Side-chain changes in a nanobody designed against Elongin-B

The target was Elongin-B: MDVFLMIRRHKTTIFTDAKESSTVFELKRIVEGILKRPPDEQRLYKDDQLLDDGKTLGECGFTSQTARPQAPATVGLAFRAEDTFEALCIEPFSSPPELPDVMKPQDSGSSANEQAVQ

The starting nanobody, numbered sequentially along its chain, was: QVQLVESGGGLVQAGDSLRLSCAASGRTSSIFAYAWFRQAPGKEREFVAAIFVIFGSTYYADSVRGRFTISKDNAKNTVNLRMNSLKSEDTAIYYCAAGRYFYDGLIRSEDFYDYWGQGTQVTVSS

The two are predicted to dock like this:
């Protein structure tokens, strides 16, 4: 069964799918390919619970019913800084789309004001 | 398995508009991003535009910003590129691409995309 995930750290969000039978370690490999940090520098979380590398996503509570394409489940991500890991910190989504292909500031016109949420 | 088929290319004059379409089929529920790239003769393939499936956020190369618009029709499962104010420099083969991941830091990299169409030729004459 497929699960749909948001892997989130600070302002970074990675969207991906995975199998319920995939391991947490395999998810760290996806992160490594994108963010260039090896698995031993990563911690993954469901809510505030640290996930063990050897467990499957299904064993961690990610299911195809709760991790859906239109409502992906969140996986928290923290990186190791030297000898210690940073605390888990996920920024909320900062705003709705502004006019996405124009080089306008967030407050550039009346058309942008109705969609600003921060 | 995702298949992408581009259409809508052709010969137009500078200043004209053209609309490219990319029909996506197969297991599209696992696609988070669609993009258009282009390759002019003798040049590297370059990023044109991308759209994030969930939030509809769009991204553009500086050379096309304000002239091109990428959009997705969820009902038809097509990704469109409306190209206005075409210039001779826009002459290229345009490729539709789709990716299993979305990350805005790499949305412009062709290596980030897993599936590619065959391309459609756009020729802009002076």
């Amino acid at each position: 069964m497929d699960v749909f995930l948001m892997i989130r750290r600070h302002k970074t969000t990675i969207f991906t799918d995975a199998k319920e039978s995939s391991t947490v370690f395999e998810l760290k490999r996806i992160v490594e390919g994108i963010l260039k940090r090896p698995p031993d520098e990563q911690r993954l979380y469901k809510d505030d619970q640290l996930l063990d590398d050897g467990k499957t996503l299904g064993e961690c509570g990610f299911t195809s019913q709760t991790a859906r394409p239109q409502a992906p489940a969140t996986v928290g991500l923290a990186f190791r800084a030297e000898d210690t890991f940073e605390a888990l910190c996920i920024e909320p989504f900062s705003s709705p789309p502004e006019l996405p292909d124009v080089m306008k500031p967030q407050d550039s016109g009346s058309s942008a004001n109705e969609q600003a949420v921060q | 398995q995702v298949q992408l088929v581009e259409s809508g290319g052709g010969l137009v004059q500078a200043g004209d508009s053209l609309r490219l379409s990319c029909a996506a089929s197969g297991r599209t529920s696992s696609i988070f991003a669609y993009a258009w790239f282009r390759q002019a003769p003798g040049k590297e393939r370059e990023f044109v535009a991308a759209i994030f499936v969930i939030f509809g956020s769009t991204y553009y190369a500086d050379s096309v910003r304000g002239r091109f618009t990428i959009s997705k029709d969820n009902a038809k499962n097509t990704v469109n590129l409306r190209m206005n104010s075409l210039k001779s420099e826009d002459t290229a083969i345009y490729y539709c691409a789709a990716g299993r991941y979305f990350y805005d830091g790499l949305i412009r990299s062709e290596d980030f995309y897993d599936y590619w169409g065959q391309g459609t030729q756009v020729t802009v004459s002076s």

All structures and binding effects described here were predicted by computation, and none was measured in a laboratory.

Candidate 1 changed the nanobody's serine 30 to glycine, phenylalanine 52 to tryptophan, tyrosine 101 to phenylalanine and tyrosine 103 to lysine. Predicted binding fell sharply, and no reliable pose emerged. In the starting design, which remained the reference, CDR3 residue Tyr103 lay against the target's Thr12, Ile14, Ile34 and Leu35. A charged lysine probably suited this largely hydrophobic patch poorly, although simultaneous substitutions cannot be judged separately.

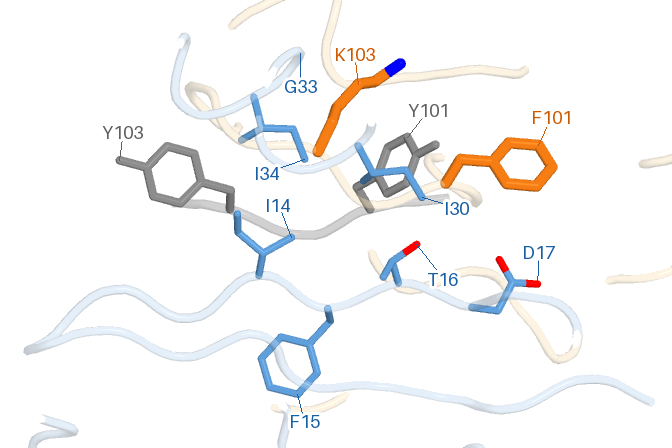
Tyrosine 101 to phenylalanine and tyrosine 103 to lysine, overlaid on the earlier pose near target Ile14 and Ile34, with old side chains gray, new ones orange and target residues blue. Dashes in these pictures mark polar contacts in a single prediction; the discussion ignores those that don't recur across predictions.

Candidate 2 changed arginine 27 to phenylalanine, serine 29 to methionine, phenylalanine 32 to tyrosine and phenylalanine 102 to histidine. Predicted binding was greatly reduced. In CDR1, Arg27 had formed a salt bridge with the target's Asp2, which phenylalanine could not replace. The binder's Phe32 and Phe102 had both rested on target Phe15, where more polar rings may have fitted less well.

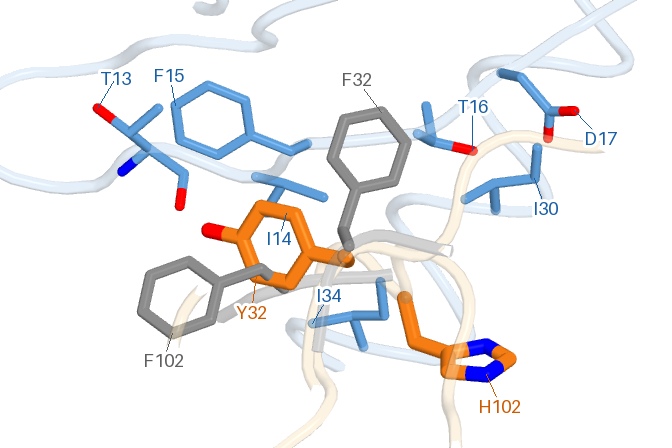
Phenylalanine 32 to tyrosine and phenylalanine 102 to histidine, overlaid on the earlier pose beside target Phe15 and Thr16.

Candidate 3 changed serine 30 to threonine, phenylalanine 52 to leucine, serine 57 to leucine and arginine 100 to isoleucine. The result was a large loss of predicted binding. Isoleucine could not keep the salt bridge from CDR3's Arg100 to target Asp17, and CDR2 gave up a ring that had touched target Phe15. Either change could have contributed.

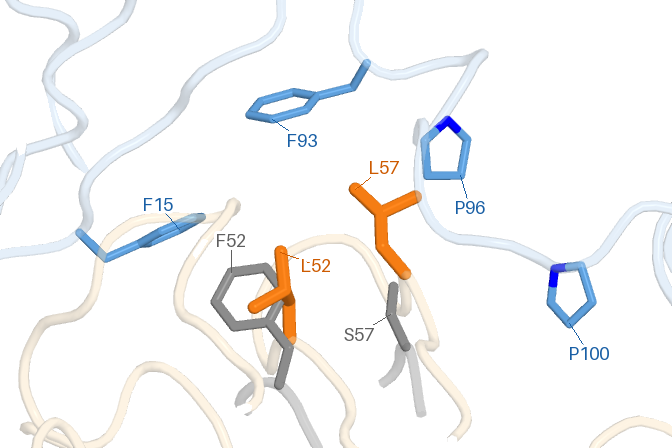
Serine 57 to leucine and phenylalanine 52 to leucine, with target Phe15, Phe93 and Pro96.

Candidate 4 changed phenylalanine 32 to asparagine, phenylalanine 102 to glycine and serine 109 to aspartate. Predicted binding improved, and this became the reference. Phe32 had touched the target's Phe4, Phe15 and Thr16, whereas Asn32 touched only Phe15. Gly102 gave up packing against that ring but kept the backbone hydrogen bond to Phe15, which needs no side chain. Asp109 made no lasting contact. The pose shifted, and the binder's Phe112 left target Ile34. Lost contacts do not explain a gain, but removing two bulky rings may have let the loops settle better against the target's strand.

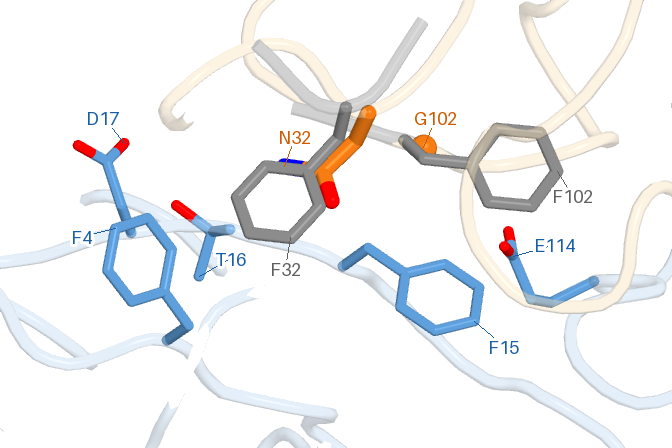
Phenylalanine 32 to asparagine and phenylalanine 102 to glycine, with target Phe4, Phe15, Thr16 and Asp17.

Candidate 5 changed arginine 27 to asparagine, asparagine 32 to glutamine, glycine 56 to valine and tyrosine 103 to arginine. Predicted binding dropped far below the reference. Arg27 had by then bridged both Asp2 and Asp17 of the target, and asparagine lacked the charge to do so. Arginine at 103 also brought a charge to a site lined by target Ile14, Ile34 and Leu35.

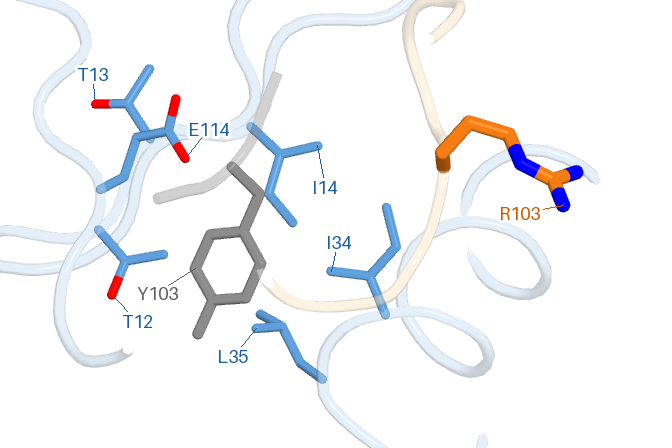
Tyrosine 103 to arginine, overlaid on the earlier pose near target Ile14, Ile34 and Leu35.

Candidate 6 changed isoleucine 54 to phenylalanine, tyrosine 101 to histidine and aspartate 104 to glutamate. With predicted binding improved, all three were carried forward. In a shifted pose, Phe54 in CDR2 kept isoleucine's contacts with target Phe15, Gln70 and Pro72 and also reached Leu99. His101 lost tyrosine's packing against target Thr16 and Ile30, but stayed on Ile34 and formed a hydrogen bond to Thr16. Glu104 had no steady partner. The broader nonpolar surface and the new hydrogen bond were both plausible sources of the gain.

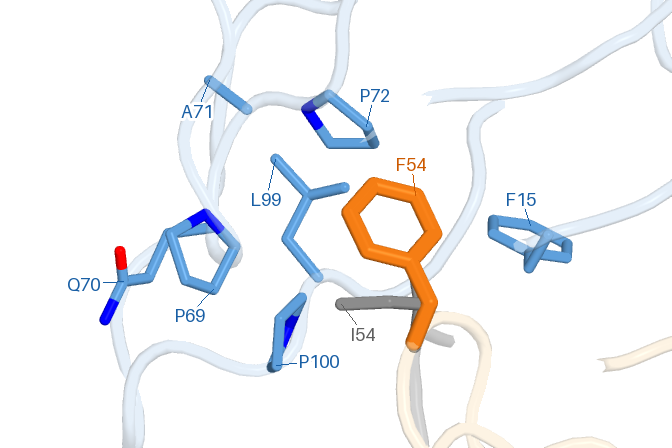
Isoleucine 54 to phenylalanine, with the old binder overlaid on the new pose near target Phe15, Gln70, Pro72 and Leu99.

Candidate 7 changed phenylalanine 54 to asparagine, phenylalanine 55 to glutamine, arginine 100 to tyrosine and tyrosine 103 to glutamine. Predicted binding was much reduced, and the complex could not be modelled with confidence. Three rings that had covered mostly nonpolar target surface became polar amides, and the charge that had paired with target Asp17 disappeared.

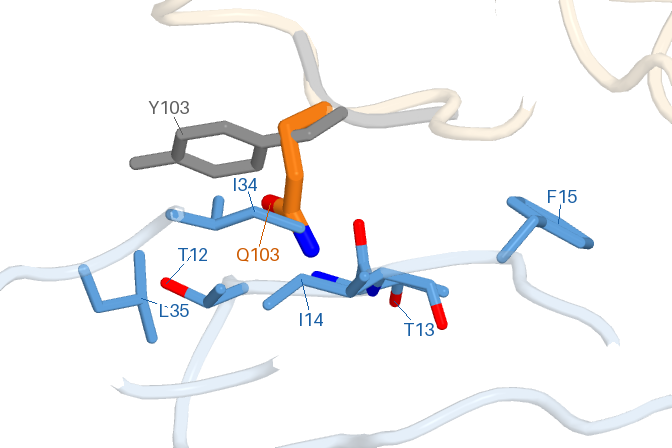
Tyrosine 103 to glutamine, overlaid on the earlier pose near target Thr12, Ile14, Ile34 and Leu35.

Candidate 8 changed serine 29 to tyrosine, phenylalanine 55 to alanine, glycine 102 to proline and leucine 106 to phenylalanine. A steep decline in predicted binding followed. Proline lacks an amide hydrogen and restricts the backbone, so it may have disrupted the hydrogen bond to target Phe15. Larger side chains at 29 and 106 may have crowded target Phe4 and Ile34, respectively. Phe55 had touched target Phe15, Phe93 and Pro97, but the cost of shortening it could not be isolated.

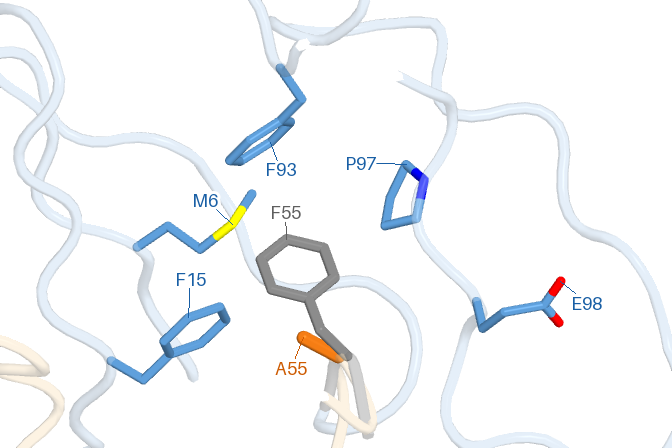
Phenylalanine 55 to alanine, overlaid on the earlier pose near target Phe15, Phe93 and Pro97.

Candidate 9 changed arginine 27 to leucine, arginine 100 to histidine and tyrosine 103 to threonine. These greatly reduced predicted binding. Both arginines that had paired with the target's aspartates were gone, and threonine was probably too short to span the patch beneath Tyr103.

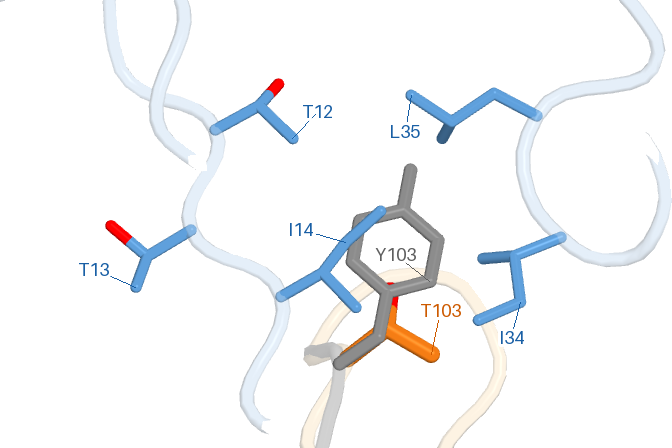
Tyrosine 103 to threonine, overlaid on the earlier pose near target Ile14, Ile34 and Leu35.

Candidate 10 changed asparagine 32 to leucine, phenylalanine 54 to glycine and glycine 102 to phenylalanine. Predicted binding came out far lower. Glycine at 54 left no side chain to meet target Phe15, Gln70, Pro72 and Leu99. The other substitutions returned hydrophobic bulk beside target Phe15, perhaps undoing the fit reached in candidate 4.

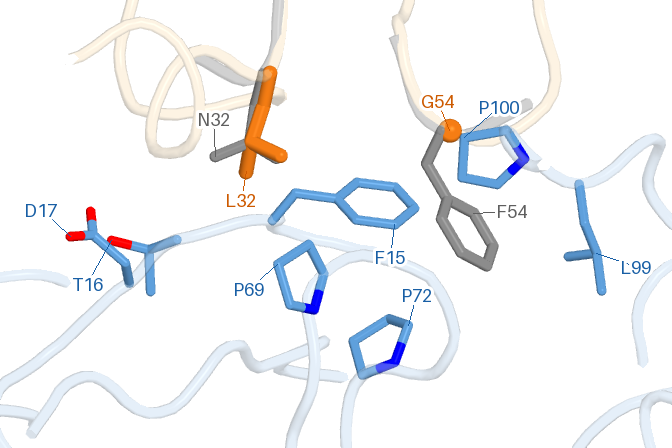
Phenylalanine 54 to glycine and asparagine 32 to leucine, overlaid on the earlier pose near target Phe15, Pro72 and Leu99.

Candidate 11 changed isoleucine 31 to valine, valine 53 to serine, phenylalanine 55 to glycine and isoleucine 107 to leucine. The set improved predicted binding and became the reference. Positions 31, 53 and 107 made no stable target contact before or after, and Gly55 lost all the contacts of the former ring. As the pose shifted, however, the binder's Phe52 regained target Phe15, and Phe54 reached target Met6 while leaving Leu99. A smaller, more flexible residue at 55 may have helped these neighbours pack. This also suggested that losing Phe55 need not have caused the declines in candidates 7 and 8.

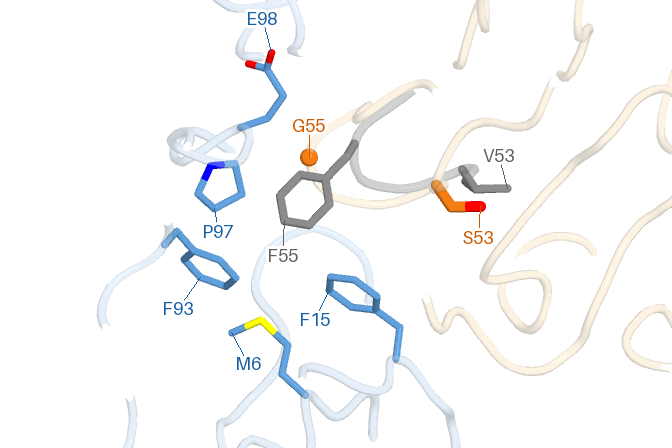
Phenylalanine 55 to glycine and valine 53 to serine, with target Met6, Phe15, Phe93 and Pro97.

Candidate 12 changed arginine 27 to lysine, asparagine 32 to tryptophan, threonine 58 to phenylalanine and tyrosine 103 to arginine. Predicted binding was heavily reduced. Lysine kept the charge but lacked arginine's broad, forked end, which may have helped it engage two target aspartates. Tryptophan added bulk beside target Phe15, and Arg103 again put a charge where a ring had met hydrophobic residues.

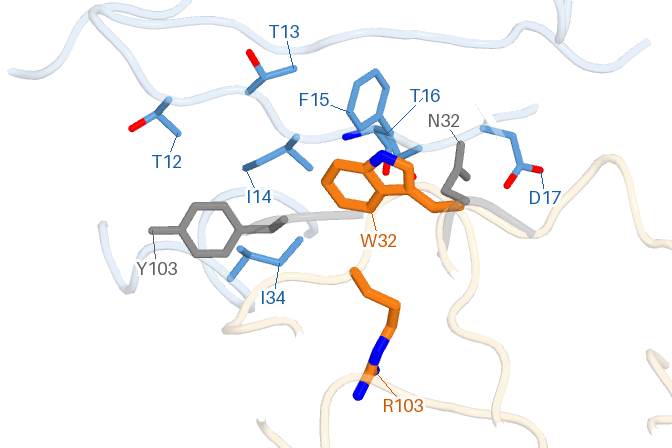
Asparagine 32 to tryptophan and tyrosine 103 to arginine, overlaid on the earlier pose near target Ile14, Phe15 and Ile34.

Candidate 13 changed phenylalanine 52 to tyrosine, glycine 55 to leucine and arginine 100 to lysine. The reduction in predicted binding was large. The pose moved, yet Tyr52 still lay against target Phe15, and Leu55 added a contact with it. Lys100 only grazed target Phe15, Thr16 and Asp17, as Arg100 had in this reference. These contacts did not account for the loss.

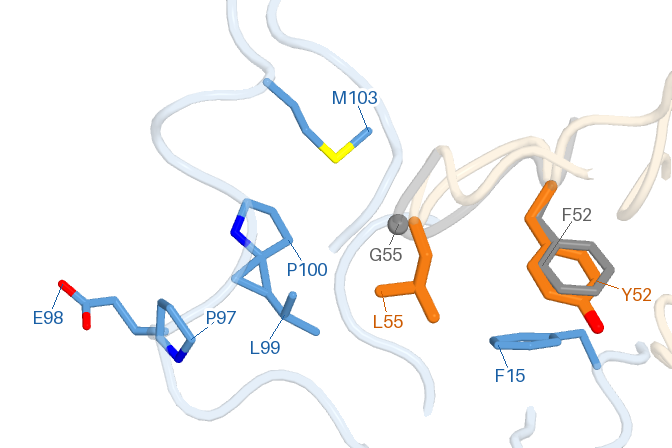
Glycine 55 to leucine and phenylalanine 52 to tyrosine, with target Phe15, Pro97 and Leu99.

Candidate 14 changed phenylalanine 52 to tryptophan, glycine 55 to phenylalanine and phenylalanine 112 to asparagine. Predicted binding fell a long way, leaving no dependable pose. Enlarging two CDR2 residues may have crowded the surface around target Phe15. Phe112 no longer held a target contact, so any effect there was probably indirect.

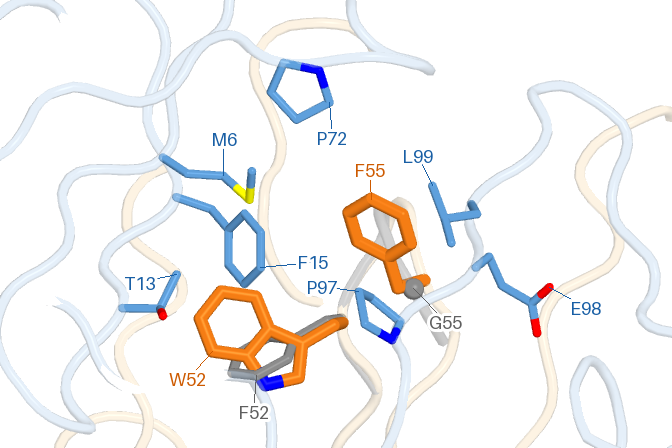
Glycine 55 to phenylalanine and phenylalanine 52 to tryptophan, overlaid on the earlier pose near target Met6, Phe15 and Pro97.

Candidate 15 changed phenylalanine 54 to lysine, glycine 102 to phenylalanine, tyrosine 103 to phenylalanine and arginine 108 to leucine. Predicted binding was strongly reduced. Lysine put a charge where the ring had met target Met6, Phe15 and Pro72, and Phe102 restored bulk beside the backbone hydrogen bond. Whether Tyr103 needed its hydroxyl therefore remained unresolved.

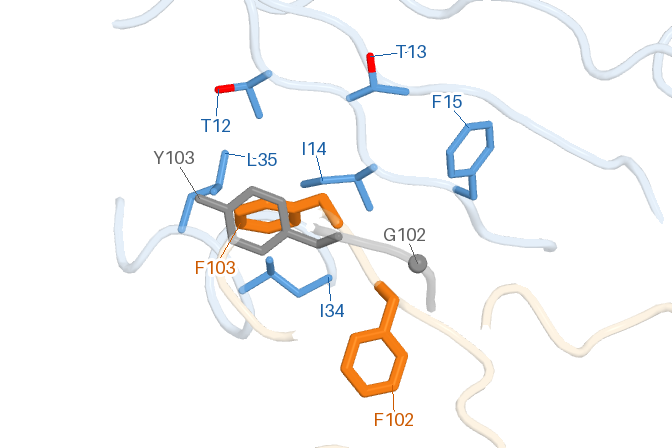
Tyrosine 103 to phenylalanine and glycine 102 to phenylalanine, overlaid on the earlier pose near target Ile14, Phe15 and Ile34.

The best design was candidate 11, which also carried the substitutions of candidates 4 and 6. Its predicted binding was far better than that of the start, although the modelled interface was only moderately confident. Its sequence was: QVQLVESGGGLVQAGDSLRLSCAASGRTSSVNAYAWFRQAPGKEREFVAAIFSFGGSTYYADSVRGRFTISKDNAKNTVNLRMNSLKSEDTAIYYCAAGRHGYEGLLRDEDFYDYWGQGTQVTVSS

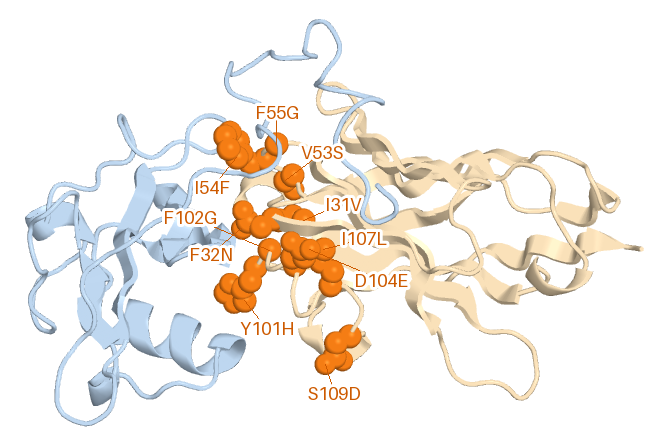
The final complex, with the target pale blue, the binder pale orange and side chains that differ from the start as orange spheres.

The predictions favored a binder built around the target's Phe15, with phenylalanines at 52 and 54 and a small asparagine at 32 against its ring, and Gly102 hydrogen-bonded to its backbone. On the adjoining hydrophobic patch, they favored Tyr103 across target Ile14, Ile34 and Leu35, with Leu106 and His101 also on Ile34 and the histidine bonded to Thr16. In CDR1, Arg27 paired with target Asp2 and Asp17 despite the like charge of nearby Lys19, and Ser29 rested on target Phe4.

The predictions argued against charged or small polar residues at 54 and 103, replacing either Arg27 or Arg100, and restoring bulk at 32, 55 or 102. Because every candidate combined several substitutions, these preferences remained inferences. Overall, the modelled interface did best with a few well-placed rings and small residues beside them.